User: The target is a GNAT family N-acetyltransferase from Actinomycetes.

Target sequence: MDIDRVAELRRWEEAGAVWRVVGRTATSVTISLLSCDGGEQVGLFTSADPRVLDFLGDRVTSEE

Starting minibinder: PSRRERFYERYRQIAEDPEFREIAEEIRRIGEELAEKAEEEEDEFYENLFTAIYLMLDKLVKIKRSKGEARKRLERNLERNWEEILREYREN

Here is the predicted structure of the unmutated complex.
Amino acid sequence: MDIDRVAELRRWEEAGAVWRVVGRTATSVTISLLSCDGGEQVGLFTSADPRVLDFLGDRVTSEE
Amino acid sequence: PSRRERFYERYRQIAEDPEFREIAEEIRRIGEELAEKAEEEEDEFYENLFTAIYLMLDKLVKIKRSKGEARKRLERNLERNWEEILREYREN
């Protein structure tokens, strides 16, 4: 079953939690999903999905 | 500590507050089930749901610290996400 990573990132943003890009290649991105205070990594994934890349744009954190 | 251990630590912190004890316990029970299934089946689906459940527990801390309209928005968002997670879990 494919996981909808854009929906997951939206869920993090809607919760007021933090995500950060911790790795990026030309075709993929690795994202750390952090707790609401940004102090703990709750999840981690790597994706080559163009929809994820488009969602992120140039951002490296949900905080800006 | 492992992610599962950190999840239990967060549960204990929240469950100390009587206002949140019942919801925190429900989240803990589902989270334990998801963590076990993720280990047994090596399935990203269960791993992803556990990650979402962990976020719900963390969001309760934020709700506890919030007031007024901000708190109400967080509570509605929690309810929506919780129902979505439970639906995904029960349907799969």

Advisor: Every structure and binding outcome here is predicted rather than measured.

User: The first step mutates the binder with A52F and R80W. What happens?

Advisor: Ala52 rests against target Arg11, and Arg80 forms a salt bridge with target Glu14. Predicted affinity is about the same, so the starting design remains the baseline. Phe52 additionally reaches target Trp12, while Trp80 lies against Glu14. Added packing may offset the lost charge pair.

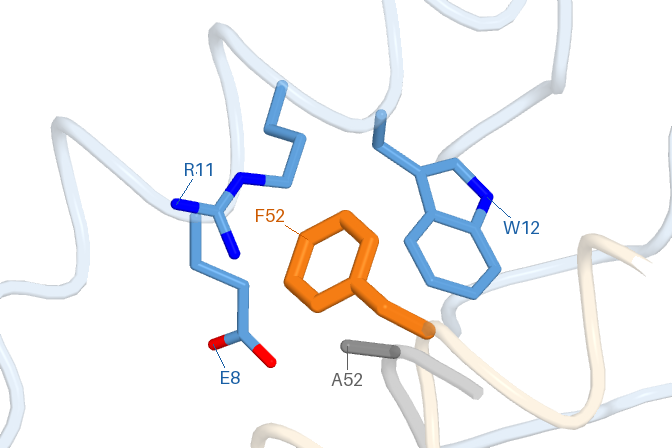
A52F beside target Glu8, Arg11 and Trp12, with the old side chain gray, the new one orange and target residues blue. Throughout, dashed lines are the polar contacts of just the one model drawn; only those that persist from model to model count as bonds in the text.

User: What about F45M with L55A?

Advisor: Phe45 touches target Met1, and Leu55 nestles among target Arg11, Trp12 and Ala15. The pair is a large predicted loss. No reliable pose emerges, though alanine plausibly leaves a hydrophobic gap.

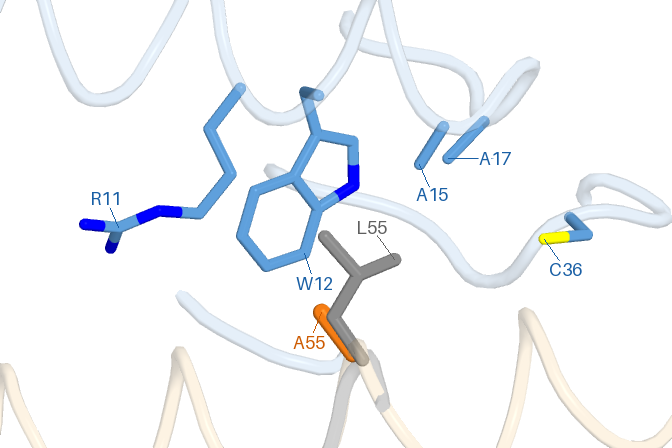
L55A overlaid on the baseline pose, near target Arg11, Trp12 and Ala15.

User: And R3Q with E84L?

Advisor: Arg3 hydrogen-bonds to the backbone of target Val42, and Glu84 pairs with target Arg11. This step is expected to hurt badly. The binder cannot be placed confidently; removing either charged anchor could be responsible.

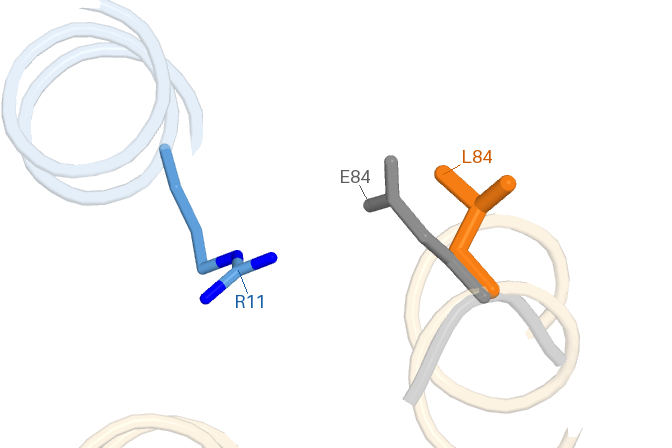
E84L overlaid on the baseline pose, beside target Arg11.

User: How do E44D, R80V and N92D fare?

Advisor: Glu44 contacts target Ile3 and Arg5, Arg80 pairs with target Glu14, and Asn92 grazes target Met1. Predicted affinity is far lower. The new contacts are uncertain, but the shorter aspartate may struggle to keep the salt bridge to Arg5.

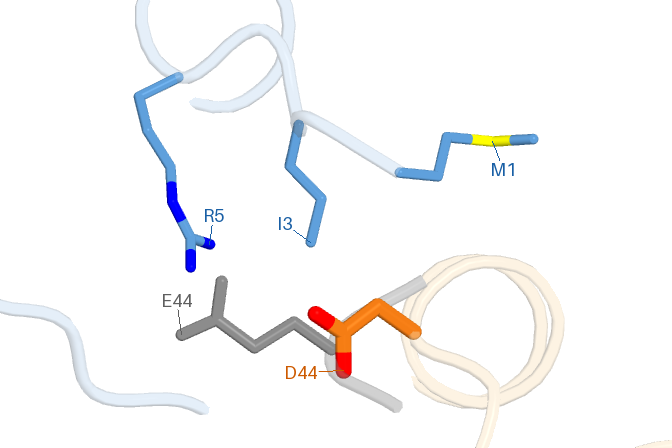
E44D near target Met1, Ile3 and Arg5.

User: What do L55I, D58N and R80K do?

Advisor: Leu55 sits against target Trp12, Asp58 hydrogen-bonds to the backbone of target Cys36, and Arg80 bridges to target Glu14. Together the mutations are predicted to impair binding severely. There is no dependable pose, which suggests that even conservative changes in shape or charge can upset this interface.

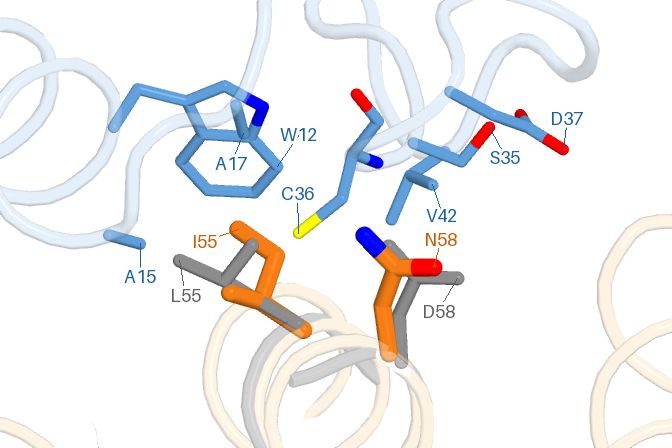
L55I and D58N overlaid on the baseline pose, near target Trp12, Ala15, Ser35 and Cys36.

User: What about N48V, D58E and Y89F?

Advisor: Asn48 contacts target Ile3 and Glu8, Asp58 meets target Ser35 and Cys36, and Tyr89 has no steady partner. The result is a predicted loss. The geometry is unresolved, though glutamate may be too long for the Cys36 backbone contact.

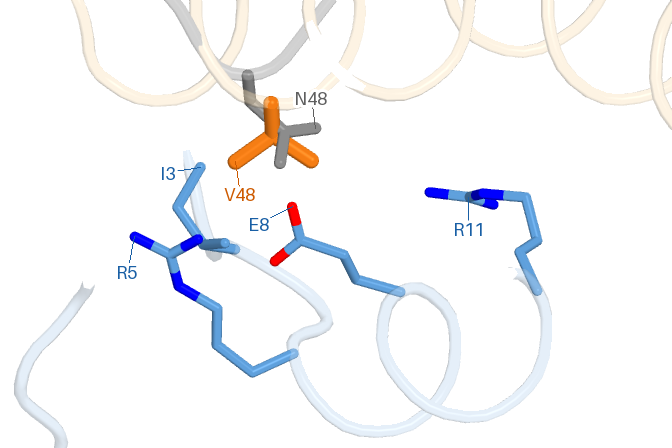
N48V among target Ile3, Arg5, Glu8 and Arg11.

User: And E44N with A52I?

Advisor: Glu44 pairs with target Arg5, and Ala52 touches target Arg11. Predicted affinity is much lower. No trustworthy pose results, but neutral asparagine cannot form a salt bridge, which may contribute.

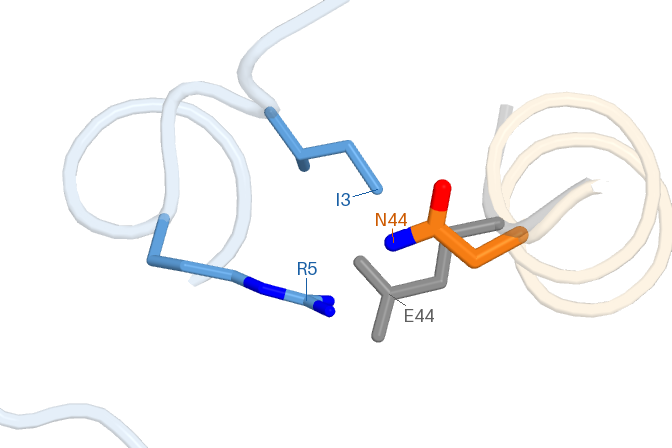
E44N overlaid on the baseline pose, beside target Ile3 and Arg5.

User: What happens with E16G and K59L?

Advisor: Glu16 lies in a binder loop without steady target contact, while Lys59, on the third helix, touches target Ala15. This step is expected to help and becomes the baseline. Leu59 keeps that contact, Gly16 makes none, and binder Asn81 now touches and hydrogen-bonds to target Arg11. Leucine probably suits the nonpolar alanine better than lysine does, although the two mutations are not tested separately.

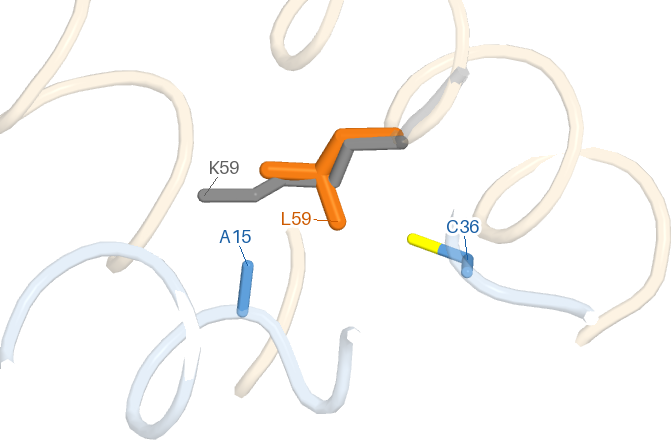
K59L near target Ala15 and Cys36.

User: How about A35F and N81D?

Advisor: Ala35 has no regular target contact, and Asn81 hydrogen-bonds to target Arg11. Predicted binding is essentially unchanged, so the baseline stays. Asp81 still touches Arg11 without the hydrogen bond, and binder Asn77 stops packing against target Glu14. Attraction between aspartate and arginine may compensate.

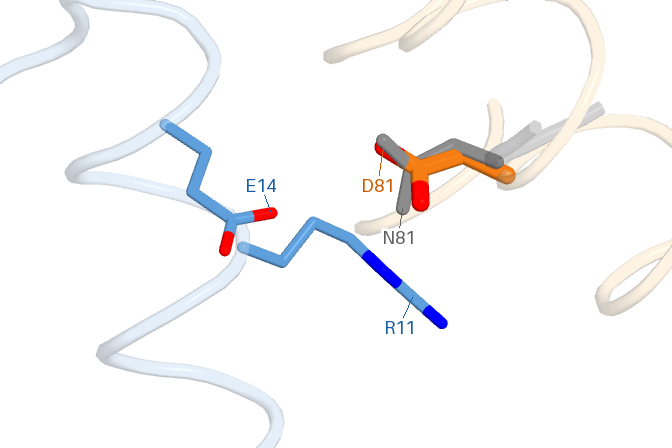
N81D beside target Arg11 and Glu14.

User: What of R3L, N48R and R80E?

Advisor: Arg3 and Asn48 hydrogen-bond to target Val42 and Glu8 respectively, and Arg80 pairs with target Glu14. The combination is predicted to impair binding. Leu3 and Arg48 retain packing but lose those hydrogen bonds, and binder Thr51 leaves target Trp12. Glu80 disengages, perhaps repelled by Glu14.

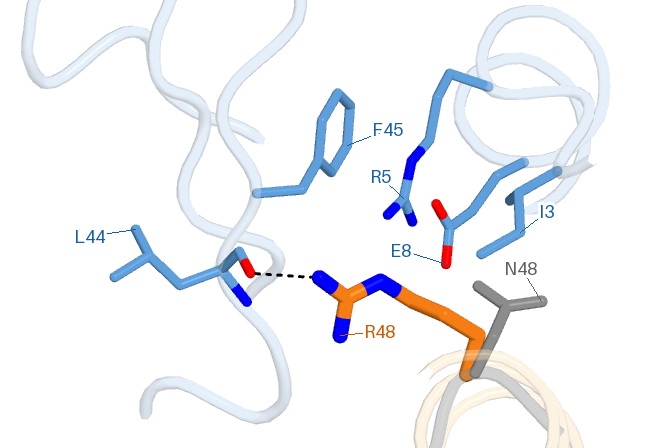
N48R near target Ile3, Arg5 and Glu8.

User: And A52Y, Y54N and L55V?

Advisor: Ala52 only brushes target Arg11 in this baseline, Tyr54 contacts target Glu40 and Val42, and Leu55 covers the patch around target Trp12. A large predicted loss follows. The arrangement is uncertain, but shrinking positions 54 and 55 probably removes central packing.

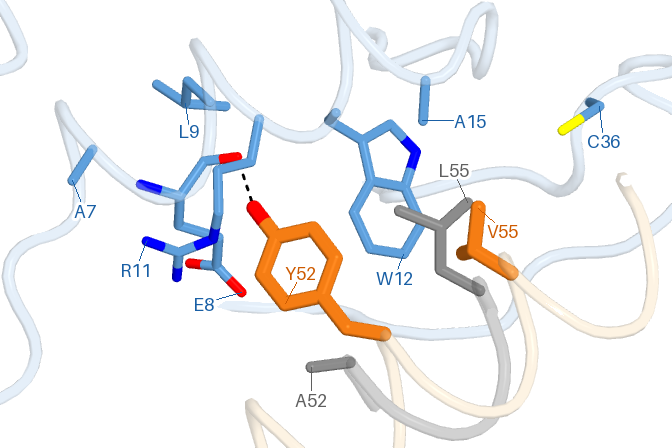
L55V and A52Y near target Arg11, Trp12 and Ala15.

User: What do R3A and A52K give?

Advisor: Arg3 holds the backbone of target Val42, and Ala52 skims target Arg11. These mutations are expected to hurt greatly. With no credible pose, the reasons are tentative: alanine cannot replace the side-chain hydrogen bond, and lysine brings positive charge near Arg11.

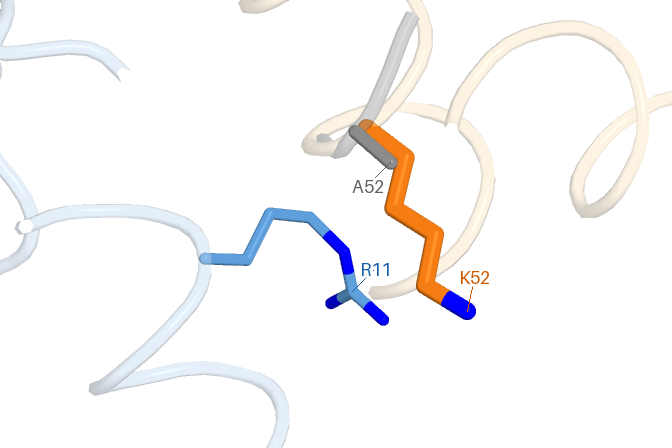
A52K beside target Arg11.

User: How about E44K, L55F and D58E?

Advisor: Glu44 pairs with target Arg5, Leu55 meets target Trp12, and Asp58 engages target Cys36. Predicted affinity falls sharply. The binder's placement is unclear; charge repulsion at 44 and crowding at 55 or 58 are all plausible causes.

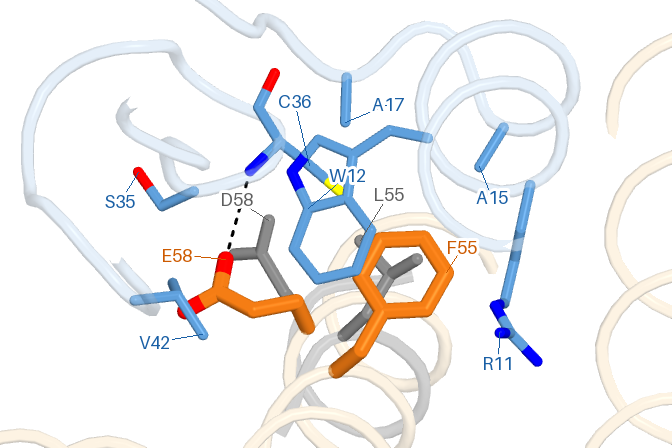
L55F and D58E near target Trp12, Ala15, Ser35 and Cys36.

User: And R6K with N92I?

Advisor: Arg6 forms a salt bridge with target Glu40 and hydrogen-bonds to the backbone of target Gln41, while Asn92 hardly reaches target Met1. Little change in binding is predicted, and neither mutation is kept. Lys6 merely grazes Glu40 and Ile92 has no steady contact, suggesting that the original interactions are dispensable.

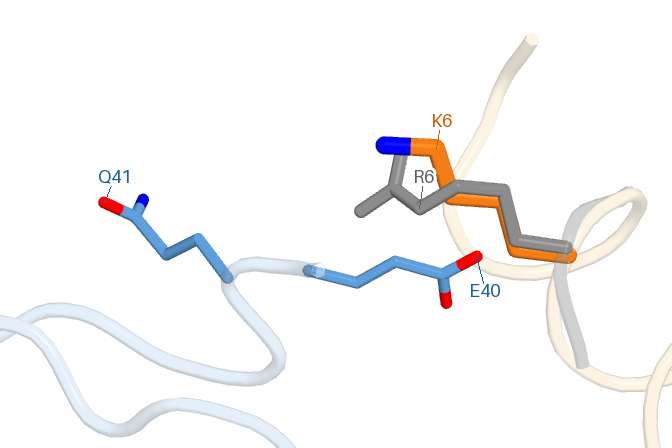
R6K beside target Glu40 and Gln41.

User: What happens with R3K, K37R and N81F?

Advisor: Arg3 contacts target Val42, Lys37 has no consistent partner, and Asn81 hydrogen-bonds to target Arg11. This is a predicted gain, and all three mutations enter the baseline. Lys3 preserves the packing and backbone hydrogen bond, while Arg37 stays unengaged. Phe81 spreads across target Arg11, Glu14 and Ala15, as binder Asn77 loses its packing on Glu14. The ring's broader nonpolar surface is a likely contributor, though its effect is not isolated.

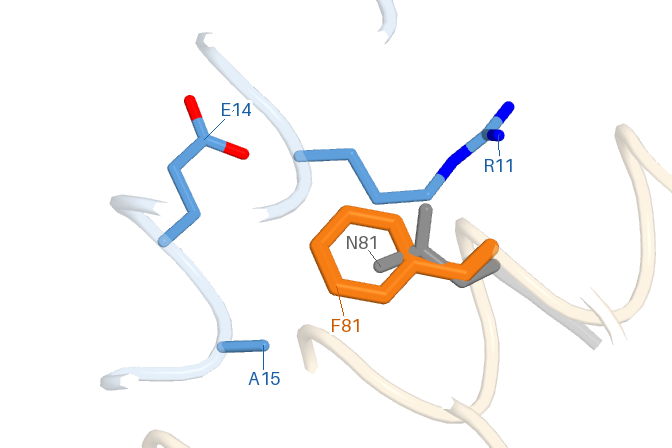
N81F near target Arg11, Glu14 and Ala15.

User: What about N48S and I85T?

Advisor: Asn48 touches target Ile3 and hydrogen-bonds to target Glu8; Ile85 makes no lasting target contact. Predicted affinity is higher, so both mutations carry forward. Ser48 keeps only the Ile3 contact, Thr85 adds none, and binder Phe81 no longer touches target Glu14. These contacts do not explain the gain.

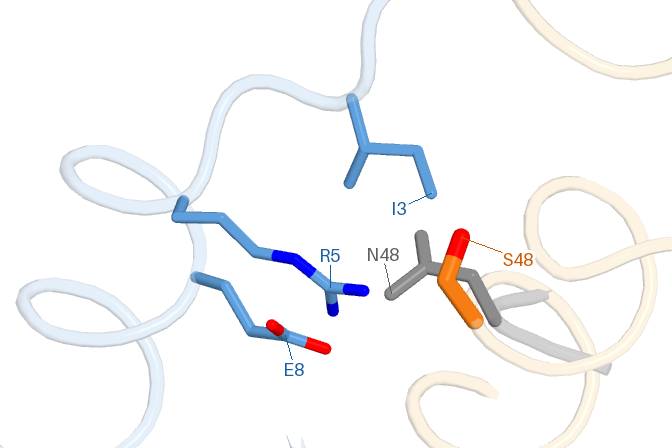
N48S beside target Ile3, Arg5 and Glu8.

User: And A35N with N77K?

Advisor: Ala35, on the second helix, has no steady target partner, and Asn77 hydrogen-bonds to the backbone of target Glu14. The step is a large predicted loss. Lys77 keeps that bond and adds packing, while Asn35 remains unengaged, so the contacts offer no clear cause.

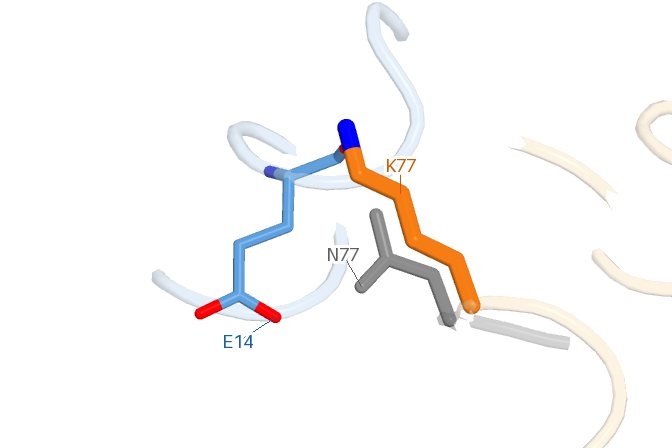
N77K beside target Glu14.

User: How do K3L and E84L fare?

Advisor: Lys3 hydrogen-bonds to the backbone of target Val42, and Glu84 forms a salt bridge with target Arg11. The pair is predicted to impair binding greatly. Both leucines touch the same partners without the polar bonds. Nearby contacts shift too: binder Thr51 leaves target Trp12, and binder Leu55 trades target Arg11 for Ala17 and Ser35. Packing alone apparently cannot replace one or both anchors.

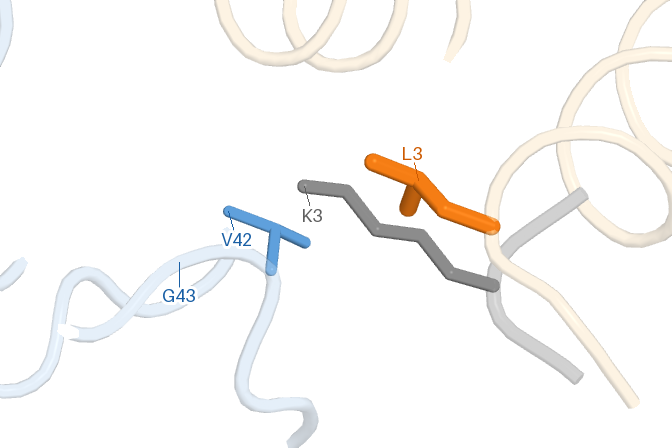
K3L near target Val42 and Gly43.

User: Which design is best overall?

Advisor: The design from step 16, carrying R3K, E16G, K37R, N48S, K59L, N81F and I85T, has far higher predicted affinity than the start and a confidently modelled interface.

Final sequence: PSKRERFYERYRQIAGDPEFREIAEEIRRIGEELAERAEEEEDEFYESLFTAIYLMLDLLVKIKRSKGEARKRLERNLERFWEETLREYREN

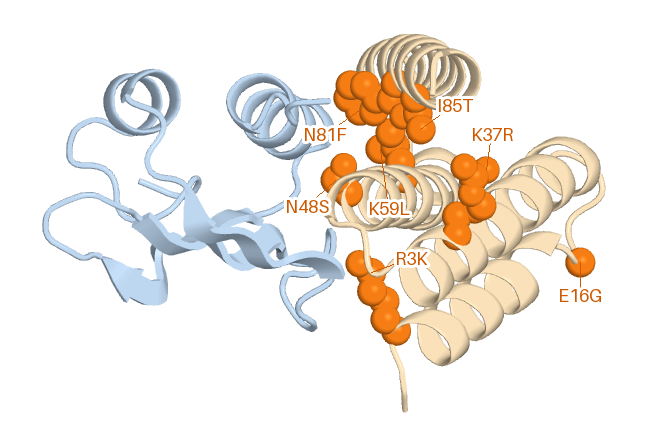
The whole final complex, with the target pale blue, the binder pale orange and side chains that differ from the start as orange spheres.

User: What does this target want from a binder?

Advisor: The predictions favor a nonpolar center on the binder's third helix: Thr51 and Tyr54 against target Val42, Leu55 against target Arg11, Trp12 and Ala15, and Leu59 beside that alanine. They also favor designs with a small serine at binder position 48 and an aromatic ring at 81, over target Arg11.

Around this center, they favor polar anchors. Lysine or arginine at binder position 3 bonds to the backbone of target Val42, and Asp58 to that of target Cys36. Binder Glu44 and Glu84 pair with target Arg5 and Arg11 respectively. The salt bridges from binder Arg6 and Arg80 look more negotiable.

The predictions argue against reshaping binder Leu55, altering length or charge at 44 and 58, or making 3 and 84 nonpolar. Because every step combines mutations, each of these preferences remains an inference.